Residue replacements in a nanobody against a rhodanese domain-containing protein

The starting design is a 116-residue nanobody (VHH), for which the model finds no reliable position on the target, a rhodanese domain-containing protein from Hyphomicrobiales. All structures and effects on binding here come from a structure prediction model's assessment of the interface, and none is measured.

Target: MNRRAFLLLAATCSLPRHAEAQTPLPSLSVRETHEAVKAGKLVLVDIRTSEEWADTGVPEGAIKLDMTGSAFEVRLAALKLDHPGKPIALICRTGNRTSTLQKKLAGRGWTNLIDVRGGLLGNPKDKGWLAEGLPVTTYP

Starting nanobody: EVQLVESGGGLVQAGGSLRLFCAASGFTVSKYNMAWLRQAPGKRREWVALIYLDGDPFYADSVKDRFTISRDNAKNTVSLQMNSLKPEDTAIYFCARLNVIEVDLWGQGTQVTVSS

Computed backbone of the complex, before any changes:
């Protein structure tokens, strides 16, 4: 086997990871999320930065909690205490950060966390909050 | 049989230090996430510090760099070192055992009073 074949085999290693990747974690579309927030059935958390909040506004009813802040996990735990039994839905720019965060926290044993697909701006698979015409609150 | 007992509370002057201890019985602290919470008069109970099984600690912004949560597996205790105390740190402090991040066992609490 030559060196080029080695590199090609390494490049295709994604298939085994895909096959074993993960048990599906709960997610909602932005429209489902909006309806659940209006109904008082979940707590919505926008985990983006203040610059991003200023750029797009914040989903109506969302709690602003920048995931890069040092108190993020303590404040997220506080939301669980303040809202017993309610799921926490996490929304970011396109869904990448919240999908990654949900998996990380699930690995630490967190339950009842929901990924909001598409985030504010959407991605190729899911429409975002803005494209669905859902309401935002200005920031600041 | 399964319980948490806090100690080390008391009256301290602003700027002073205090160390709280939480003794666990009926279970091993090293197998659980543990936390300190506090409740000031007329306020809701709030998180102060969280320590994961792996020893990774997290703090509320109001206490960051002043408080340190730690675990002593040999003594089966969790402690909270509190430095640079302020009058707004006055509260009943509760030790808590966590099922991940949900409290499944509370201590009785210990009073900390910081005089101005």
């Amino acid at each position: 086997m030559n060196r080029r074949a080695f590199l090609l085999l390494a490049a295709t290693c994604s298939l085994p990871r895909h096959a074993e990747a993960q048990t599906p974690l709960p997610s909602l579309s932005v429209r489902e999320t909006h309806e659940a927030v209006k109904a008082g059935k979940l707590v919505l958390v926008d985990i983006r930065t203040s610059e991003e909040w200023a750029d797009t506004g914040v989903p109506e009813g969302a709690i602003k909690l920048d995931m890069t802040g040092s108190a993020f996990e303590v404040r997220l735990a506080a939301l669980k205490l303040d809202h017993p039994g309610k799921p926490i839905a996490l929304i970011c720019r396109t869904g990448n950060r919240t999908s990654t965060l949900q998996k990380k926290l699930a690995g630490r044993g967190w339950t009842n966390l929901i990924d909001v697909r598409g985030g504010l701006l959407g991605n190729p698979k899911d429409k975002g909050w803005l494209a669905e015409g859902l309401p935002v609150t200005t920031y600041p | 049989e399964v319980q948490l007992v806090e100690s080390g509370g008391g009256l301290v002057q602003a700027g002073g230090s205090l160390r709280l201890f939480c003794a666990a019985s009926g279970f091993t602290v090293s197998k659980y996430n543990m936390a300190w919470l506090r409740q000031a008069p007329g306020k809701r109970r709030e998180w102060v510090a969280l320590i994961y099984l792996d020893g990774d600690p997290f703090y509320a912004d109001s206490v960051k760099d002043r408080f340190t949560i730690s675990r002593d597996n040999a003594k089966n205790t969790v402690s909270l070192q509190m430095n640079s105390l302020k009058p707004e740190d006055t509260a009943i402090y509760f030790c808590a055992r966590l099922n991940v991040i949900e409290v499944d066992l509370w201590g009785q609490g210990t009073q900390v009073t910081v005089s101005s």

Numbering is sequential along each chain, without an antibody scheme. Every replacement is in the nanobody, and each variant is built on and compared with the parent, the best design so far.

Variant 1. V103→P in CDR3 gives a large predicted gain. The nanobody now has a defined pose, with P103 resting against target L81. Proline restricts the backbone, so it may hold CDR3 in a shape that suits this helical surface while adding a nonpolar contact. This becomes the parent.

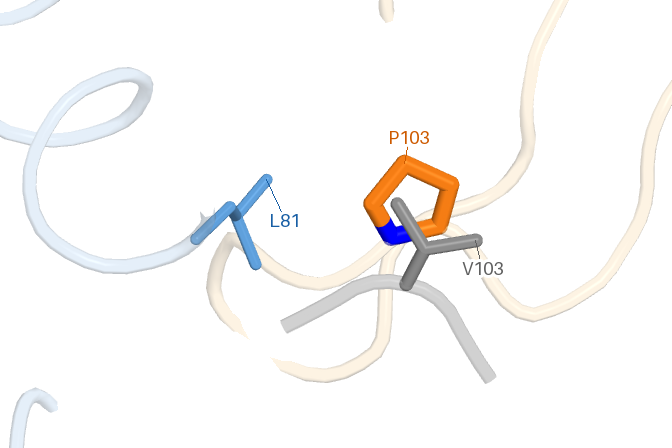
V103→P beside target L81, with the old side chain in gray, the new one in orange and target residues in blue. Only one of the repeated predictions is pictured each time, with dashes for its possible hydrogen bonds; the discussion ignores those that don't recur across predictions.

Variant 2. L50→S with Y52→W, both in CDR2, brings a large predicted loss. The pose becomes uncertain. In the parent, L50 only grazes target E73 and V74, while Y52 hydrogen-bonds to target E73 and W110 and lies against E73 and R108. Tryptophan is bulkier and lacks tyrosine's hydroxyl, and serine gives up nonpolar surface; either could be responsible.

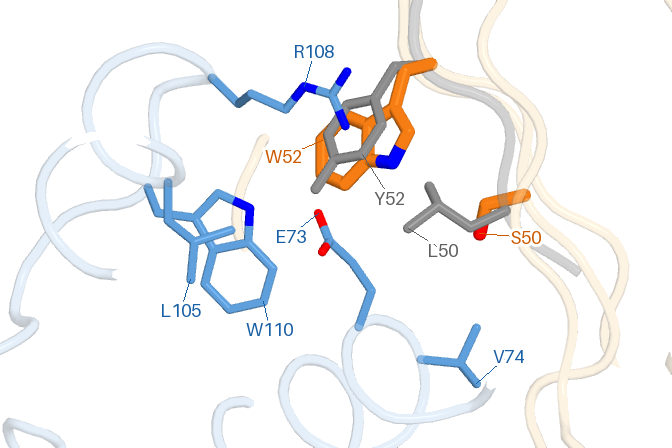
L50→S and Y52→W laid onto the parent's pose, near target E73, V74, R108 and W110.

Variant 3. D54→F, F58→L and Y59→T in CDR2 produce a large predicted loss, with no dependable placement. Phenylalanine cannot keep the salt bridge from D54 to target R108, a plausible cost. However, F58's contact with target E73 and Y59's faint ones with target S70, A71 and V74 are altered too.

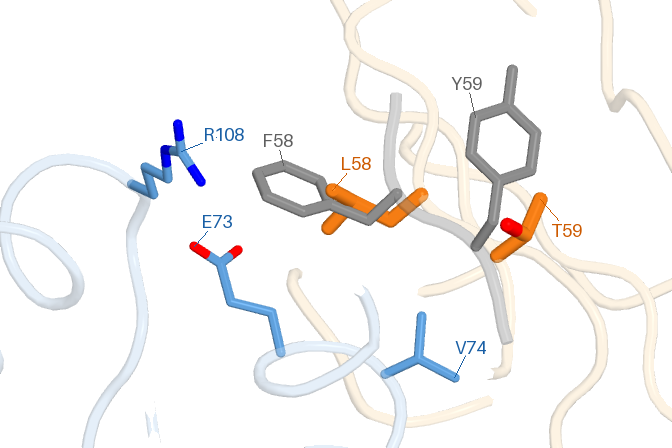
F58→L and Y59→T with target E73, V74 and R108.

Variant 4. Y52→Q in CDR2 and V100→Y in CDR3 result in a large predicted loss. No clear pose survives. Glutamine can hydrogen-bond but has no ring to lay against target E73 and R108, and tyrosine may be too large where V100 meets target G109 and W110.

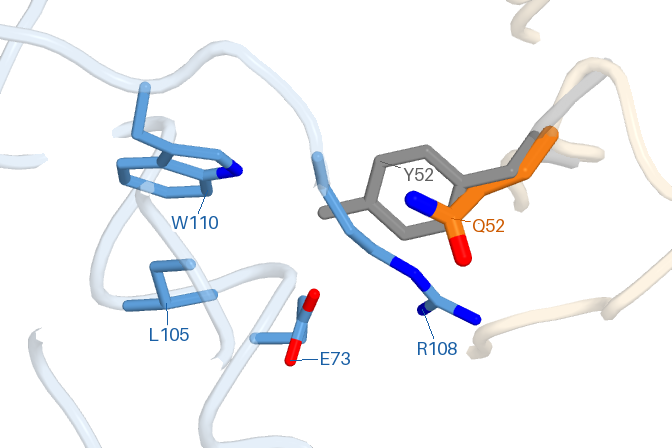
Y52→Q overlaid on the parent's pose, among target E73, L105, R108 and W110.

Variant 5. For Y52→E with D54→N, the predicted loss is large and the placement unreliable. Glutamate would put a negative charge beside target E73, while asparagine removes the charge that pairs with target R108. Both changes look electrostatically unfavorable.

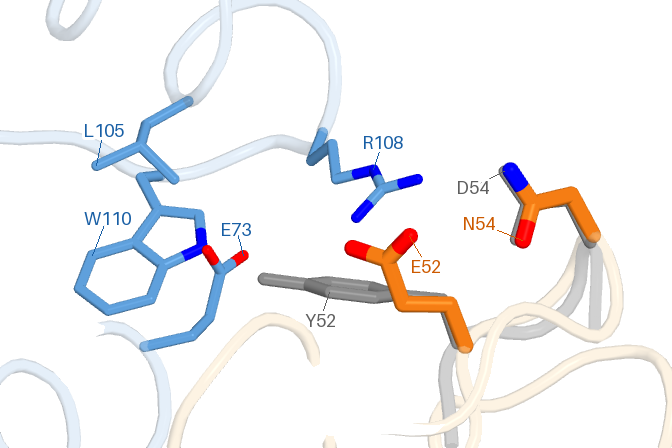
Y52→E and D54→N in the parent's pose, with target E73, R108 and W110.

Variant 6. Y52→R, F58→L and Y59→R lead to a large predicted loss, leaving the pose unresolved. Arginine at 52 could in principle pair with target E73, but would also sit near the positive target R108. All three positions lose aromatic rings, so the cause cannot be assigned.

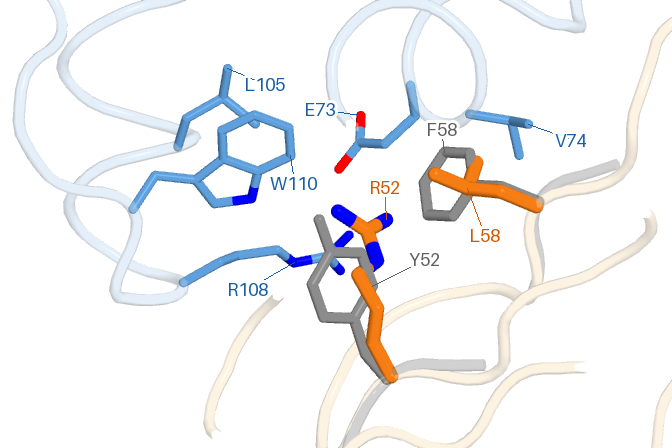
Y52→R and F58→L set onto the parent's pose, near target E73, V74 and R108.

Variant 7. F58→W and Y59→L in CDR2, with I101→V in CDR3, give a large predicted loss. The model cannot settle on a pose, even with Y52 and D54 intact. I101 lies against target A77, K80, L81 and W110, and the shorter valine may fill that patch poorly. Tryptophan may also crowd target E73.

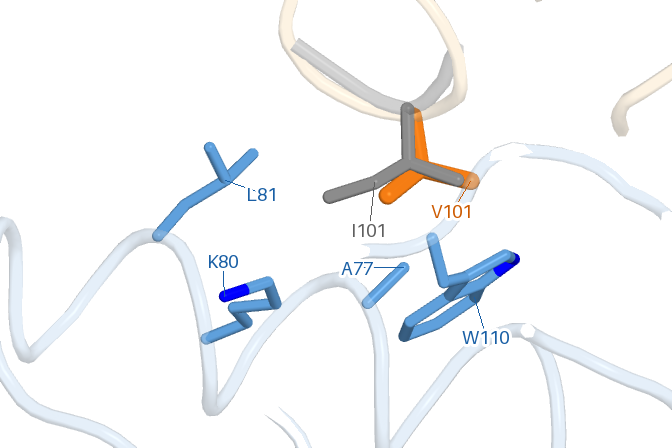
I101→V superimposed on the parent's pose, facing target A77, K80, L81 and W110.

Variant 8. Combining L50→F and Y52→M yields a large predicted loss and an ill-defined pose. Methionine cannot reproduce tyrosine's hydrogen bonds to target E73 and W110, and a rigid ring at 50 may not fit beside target V74.

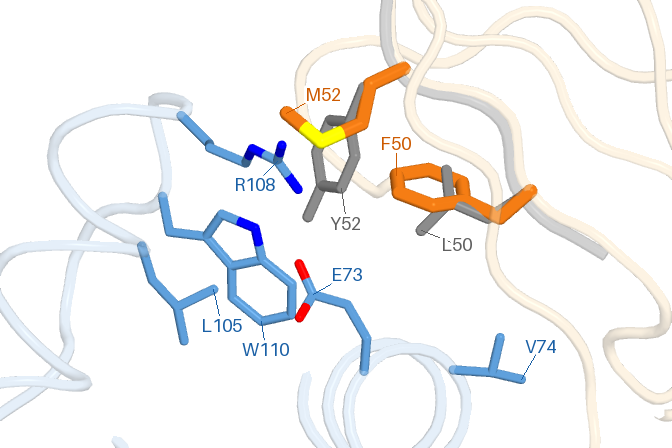
L50→F and Y52→M laid onto the parent's pose, with target E73, V74, R108 and W110.

Variant 9. Y52→F, D54→N and F58→Y cause a large predicted loss. Although each is conservative, the placement becomes doubtful. Position 52 keeps its ring but loses the hydroxyl, 54 loses its charge, and 58 gains a hydroxyl near target E73. The polar links to target E73, W110 and R108 may therefore matter beyond shape alone.

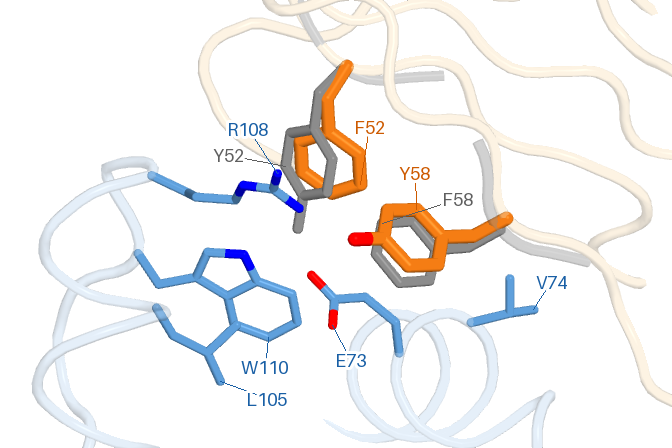
Y52→F and F58→Y overlaid on the parent's pose, near target E73, V74, R108 and W110.

Variant 10. With Y52→P and F58→L, there is a large predicted loss. No trustworthy pose emerges. Both rings that lie against target E73 are gone, and proline may also distort the CDR2 backbone.

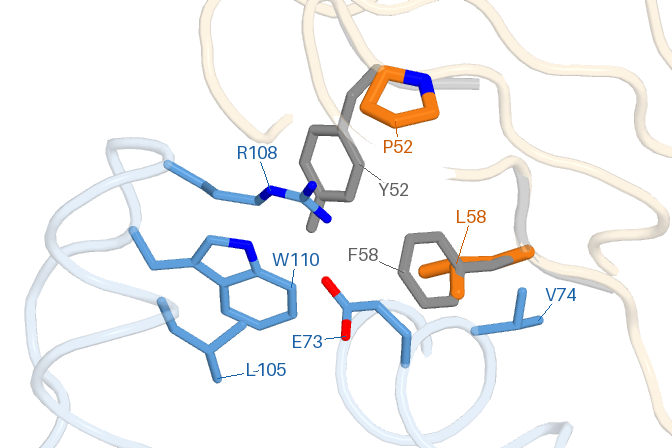
Y52→P and F58→L in the parent's pose, with target E73, V74, R108 and W110.

Variant 11. N99→H, V100→A and E102→L in CDR3 deliver a predicted gain. Position 99 has no persistent target contact before or after. V100 lay against target G109 and W110, whereas A100 meets target T111. L102 keeps the contact with target L81 and adds target K80, whose long aliphatic stem can suit leucine.

Elsewhere, nanobody N33 in CDR1 gains a hydrogen bond to the backbone of target R108, I101 trades target L81 for G109, and framework D61 leaves target A71. The loop seems to reseat, though no single replacement can be credited. All three pass into the new parent.

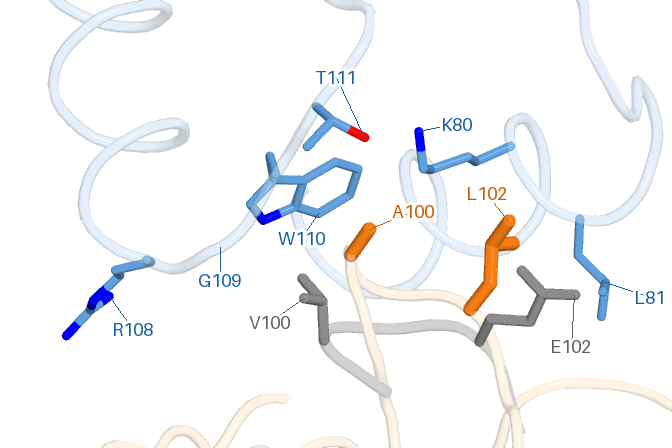
V100→A and E102→L with target K80, L81, G109, W110 and T111.

Variant 12. F58→N in CDR2 with I101→M in CDR3 makes a predicted gain. Where F58 only lay against target E73, N58 hydrogen-bonds to the backbone of target S70, E73 and V74 and fits against A71, E73 and V74. M101 keeps target K80 and W110 but gives up A77 and G109.

Nanobody L50 now rests on target V74, and D61 hydrogen-bonds to target S70. A smaller residue at 58 may let this side approach more closely, although methionine's share is unknown. Both replacements are carried forward.

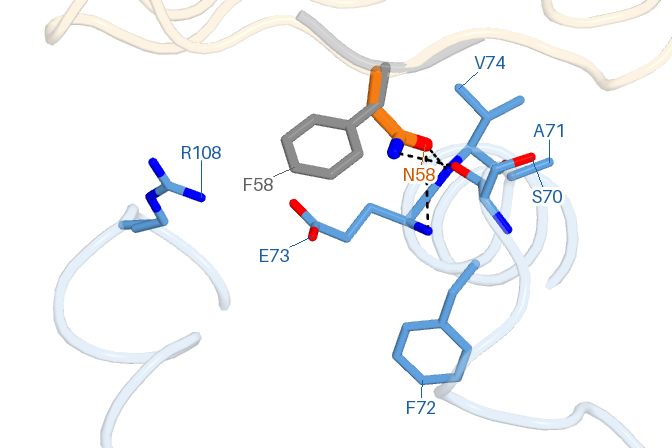
F58→N beside target S70, A71, E73 and V74.

Variant 13. D56→A and N58→T in CDR2, with A100→N in CDR3, give a predicted loss. A56 gives up a salt bridge to target R108 and only brushes it. T58 retains just the backbone hydrogen bond to target S70 and the contact with V74, and nanobody D61 loses its bond to S70. N100 adds hydrogen bonds to the backbone and side chain of target T111, which evidently do not rescue the combination.

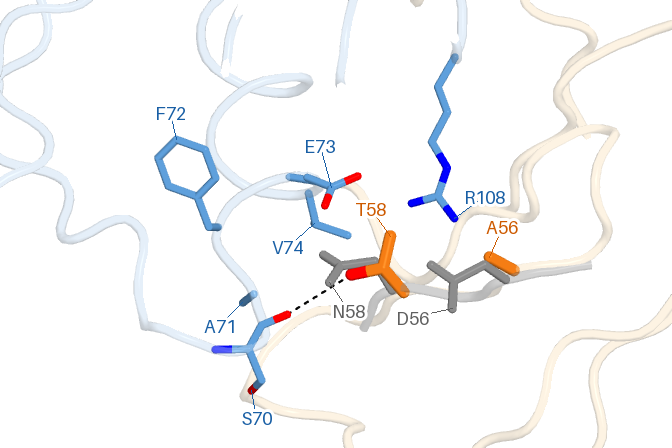
D56→A and N58→T with target S70, E73, V74 and R108.

Variant 14. D56→A with N58→V leaves predicted binding about unchanged. The salt bridge from 56 to target R108 and D61's bond to target S70 again disappear, and V58 makes only packing contacts with target E73 and V74. These polar links thus appear dispensable when a compact side chain fills 58. The loss in variant 13 more likely involves T58 or N100 than A56 alone. The parent is kept.

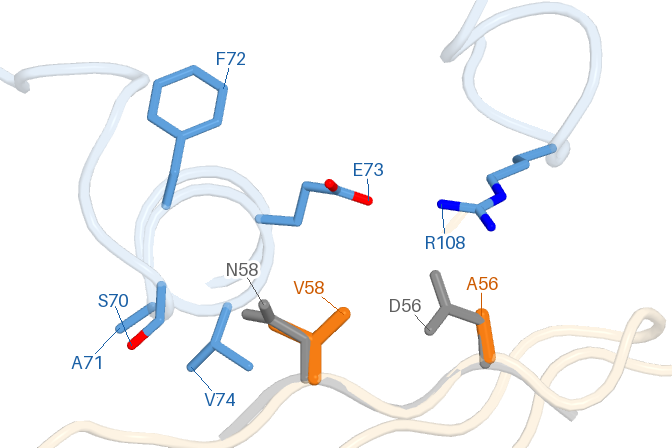
D56→A and N58→V with target S70, E73, V74 and R108.

Variant 15. Y52→D with M101→Y incurs a large predicted loss, and the pose is no longer defined. Aspartate is probably too short to bridge target E73 and W110 and may repel E73. Tyrosine at 101 may also fit poorly against target K80 and W110.

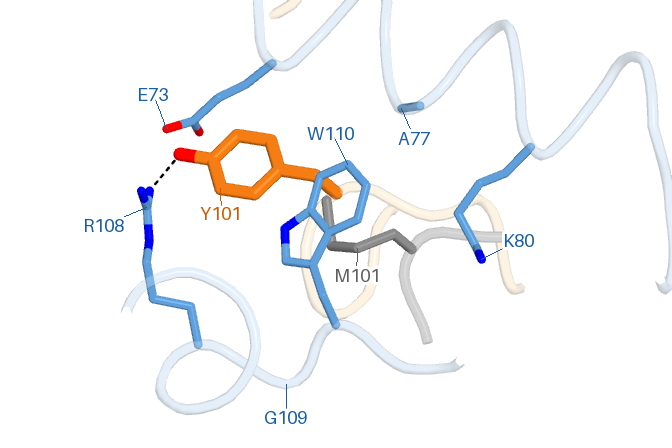
M101→Y near target A77, K80, G109 and W110.

Variant 16. L50→G alone gives a large predicted loss. Leucine's contact with target V74 disappears, and glycine makes no lasting contact in its place. Framework W47 also loses target L81, and N58 loses its bonds to the backbone of target S70 and E73. L50 thus seems to support its neighbors, through its bulk or by steadying CDR2.

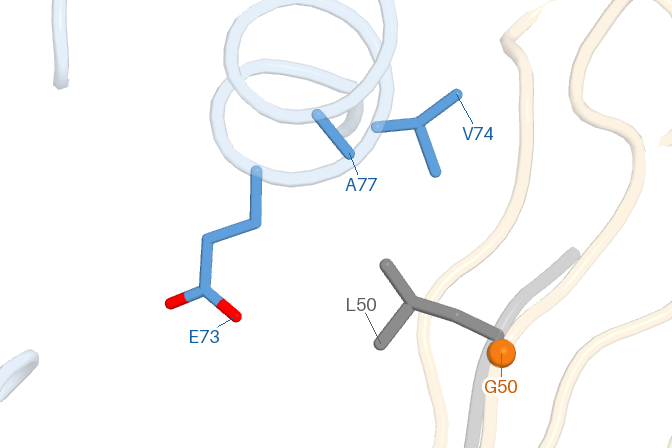
L50→G facing target E73, V74 and A77.

Variant 17. A100→G and L102→E in CDR3 produce essentially no predicted change. G100 exchanges packing on target T111 for glancing contacts with target K80, G109, W110 and T111. E102 loses target L81 but stays against K80 and forms a salt bridge with it. Nanobody W47 also leaves target L81, while P103 regains it and L50 picks up target E73. The trades appear to balance, and the parent stays.

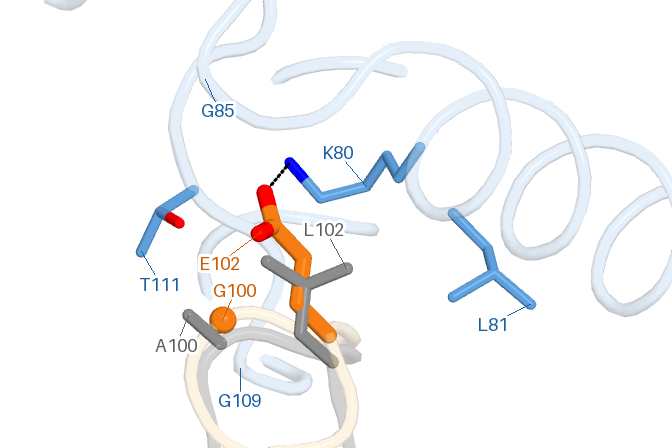
A100→G and L102→E with target K80, L81, G109 and T111.

The best design is variant 12, carrying F58→N, N99→H, V100→A, I101→M, E102→L and V103→P. It has a confidently modelled interface and a large predicted gain over the start.

Final nanobody: EVQLVESGGGLVQAGGSLRLFCAASGFTVSKYNMAWLRQAPGKRREWVALIYLDGDPNYADSVKDRFTISRDNAKNTVSLQMNSLKPEDTAIYFCARLHAMLPDLWGQGTQVTVSS

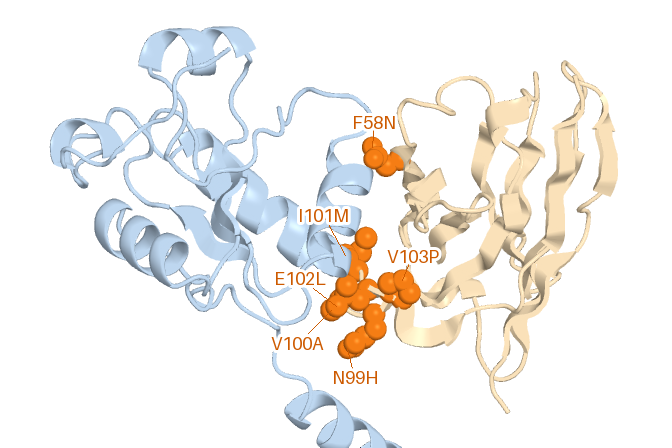
The final complex, with the target in pale blue, the nanobody in pale orange and side chains that differ from the start as orange spheres.

The predictions favor a binder that covers the target's helical face from E73 to L81 and reaches R108 and the loop after it. In CDR2, they favor Y52 linking target E73 and W110, and an acidic D54 paired with target R108. Every variant altering either loses its pose, although each also carries other replacements. Leucine at 50 and framework W47 provide nonpolar cover for target V74, with W47 extending to A77, A78 and L81. Position 58 suits a compact asparagine or valine, and the charge at 56 appears optional.

In CDR3, the predictions favor proline at 103, apparently more for loop shape than for its contact with target L81, which the best design lacks. They also favor a small residue at 100, methionine or isoleucine at 101 against target K80 and W110, and leucine or glutamate at 102 beside K80. They argue against stripping the side chain from 50, disturbing Y52 or D54 and, less certainly, placing bulky rings at 100 or 101.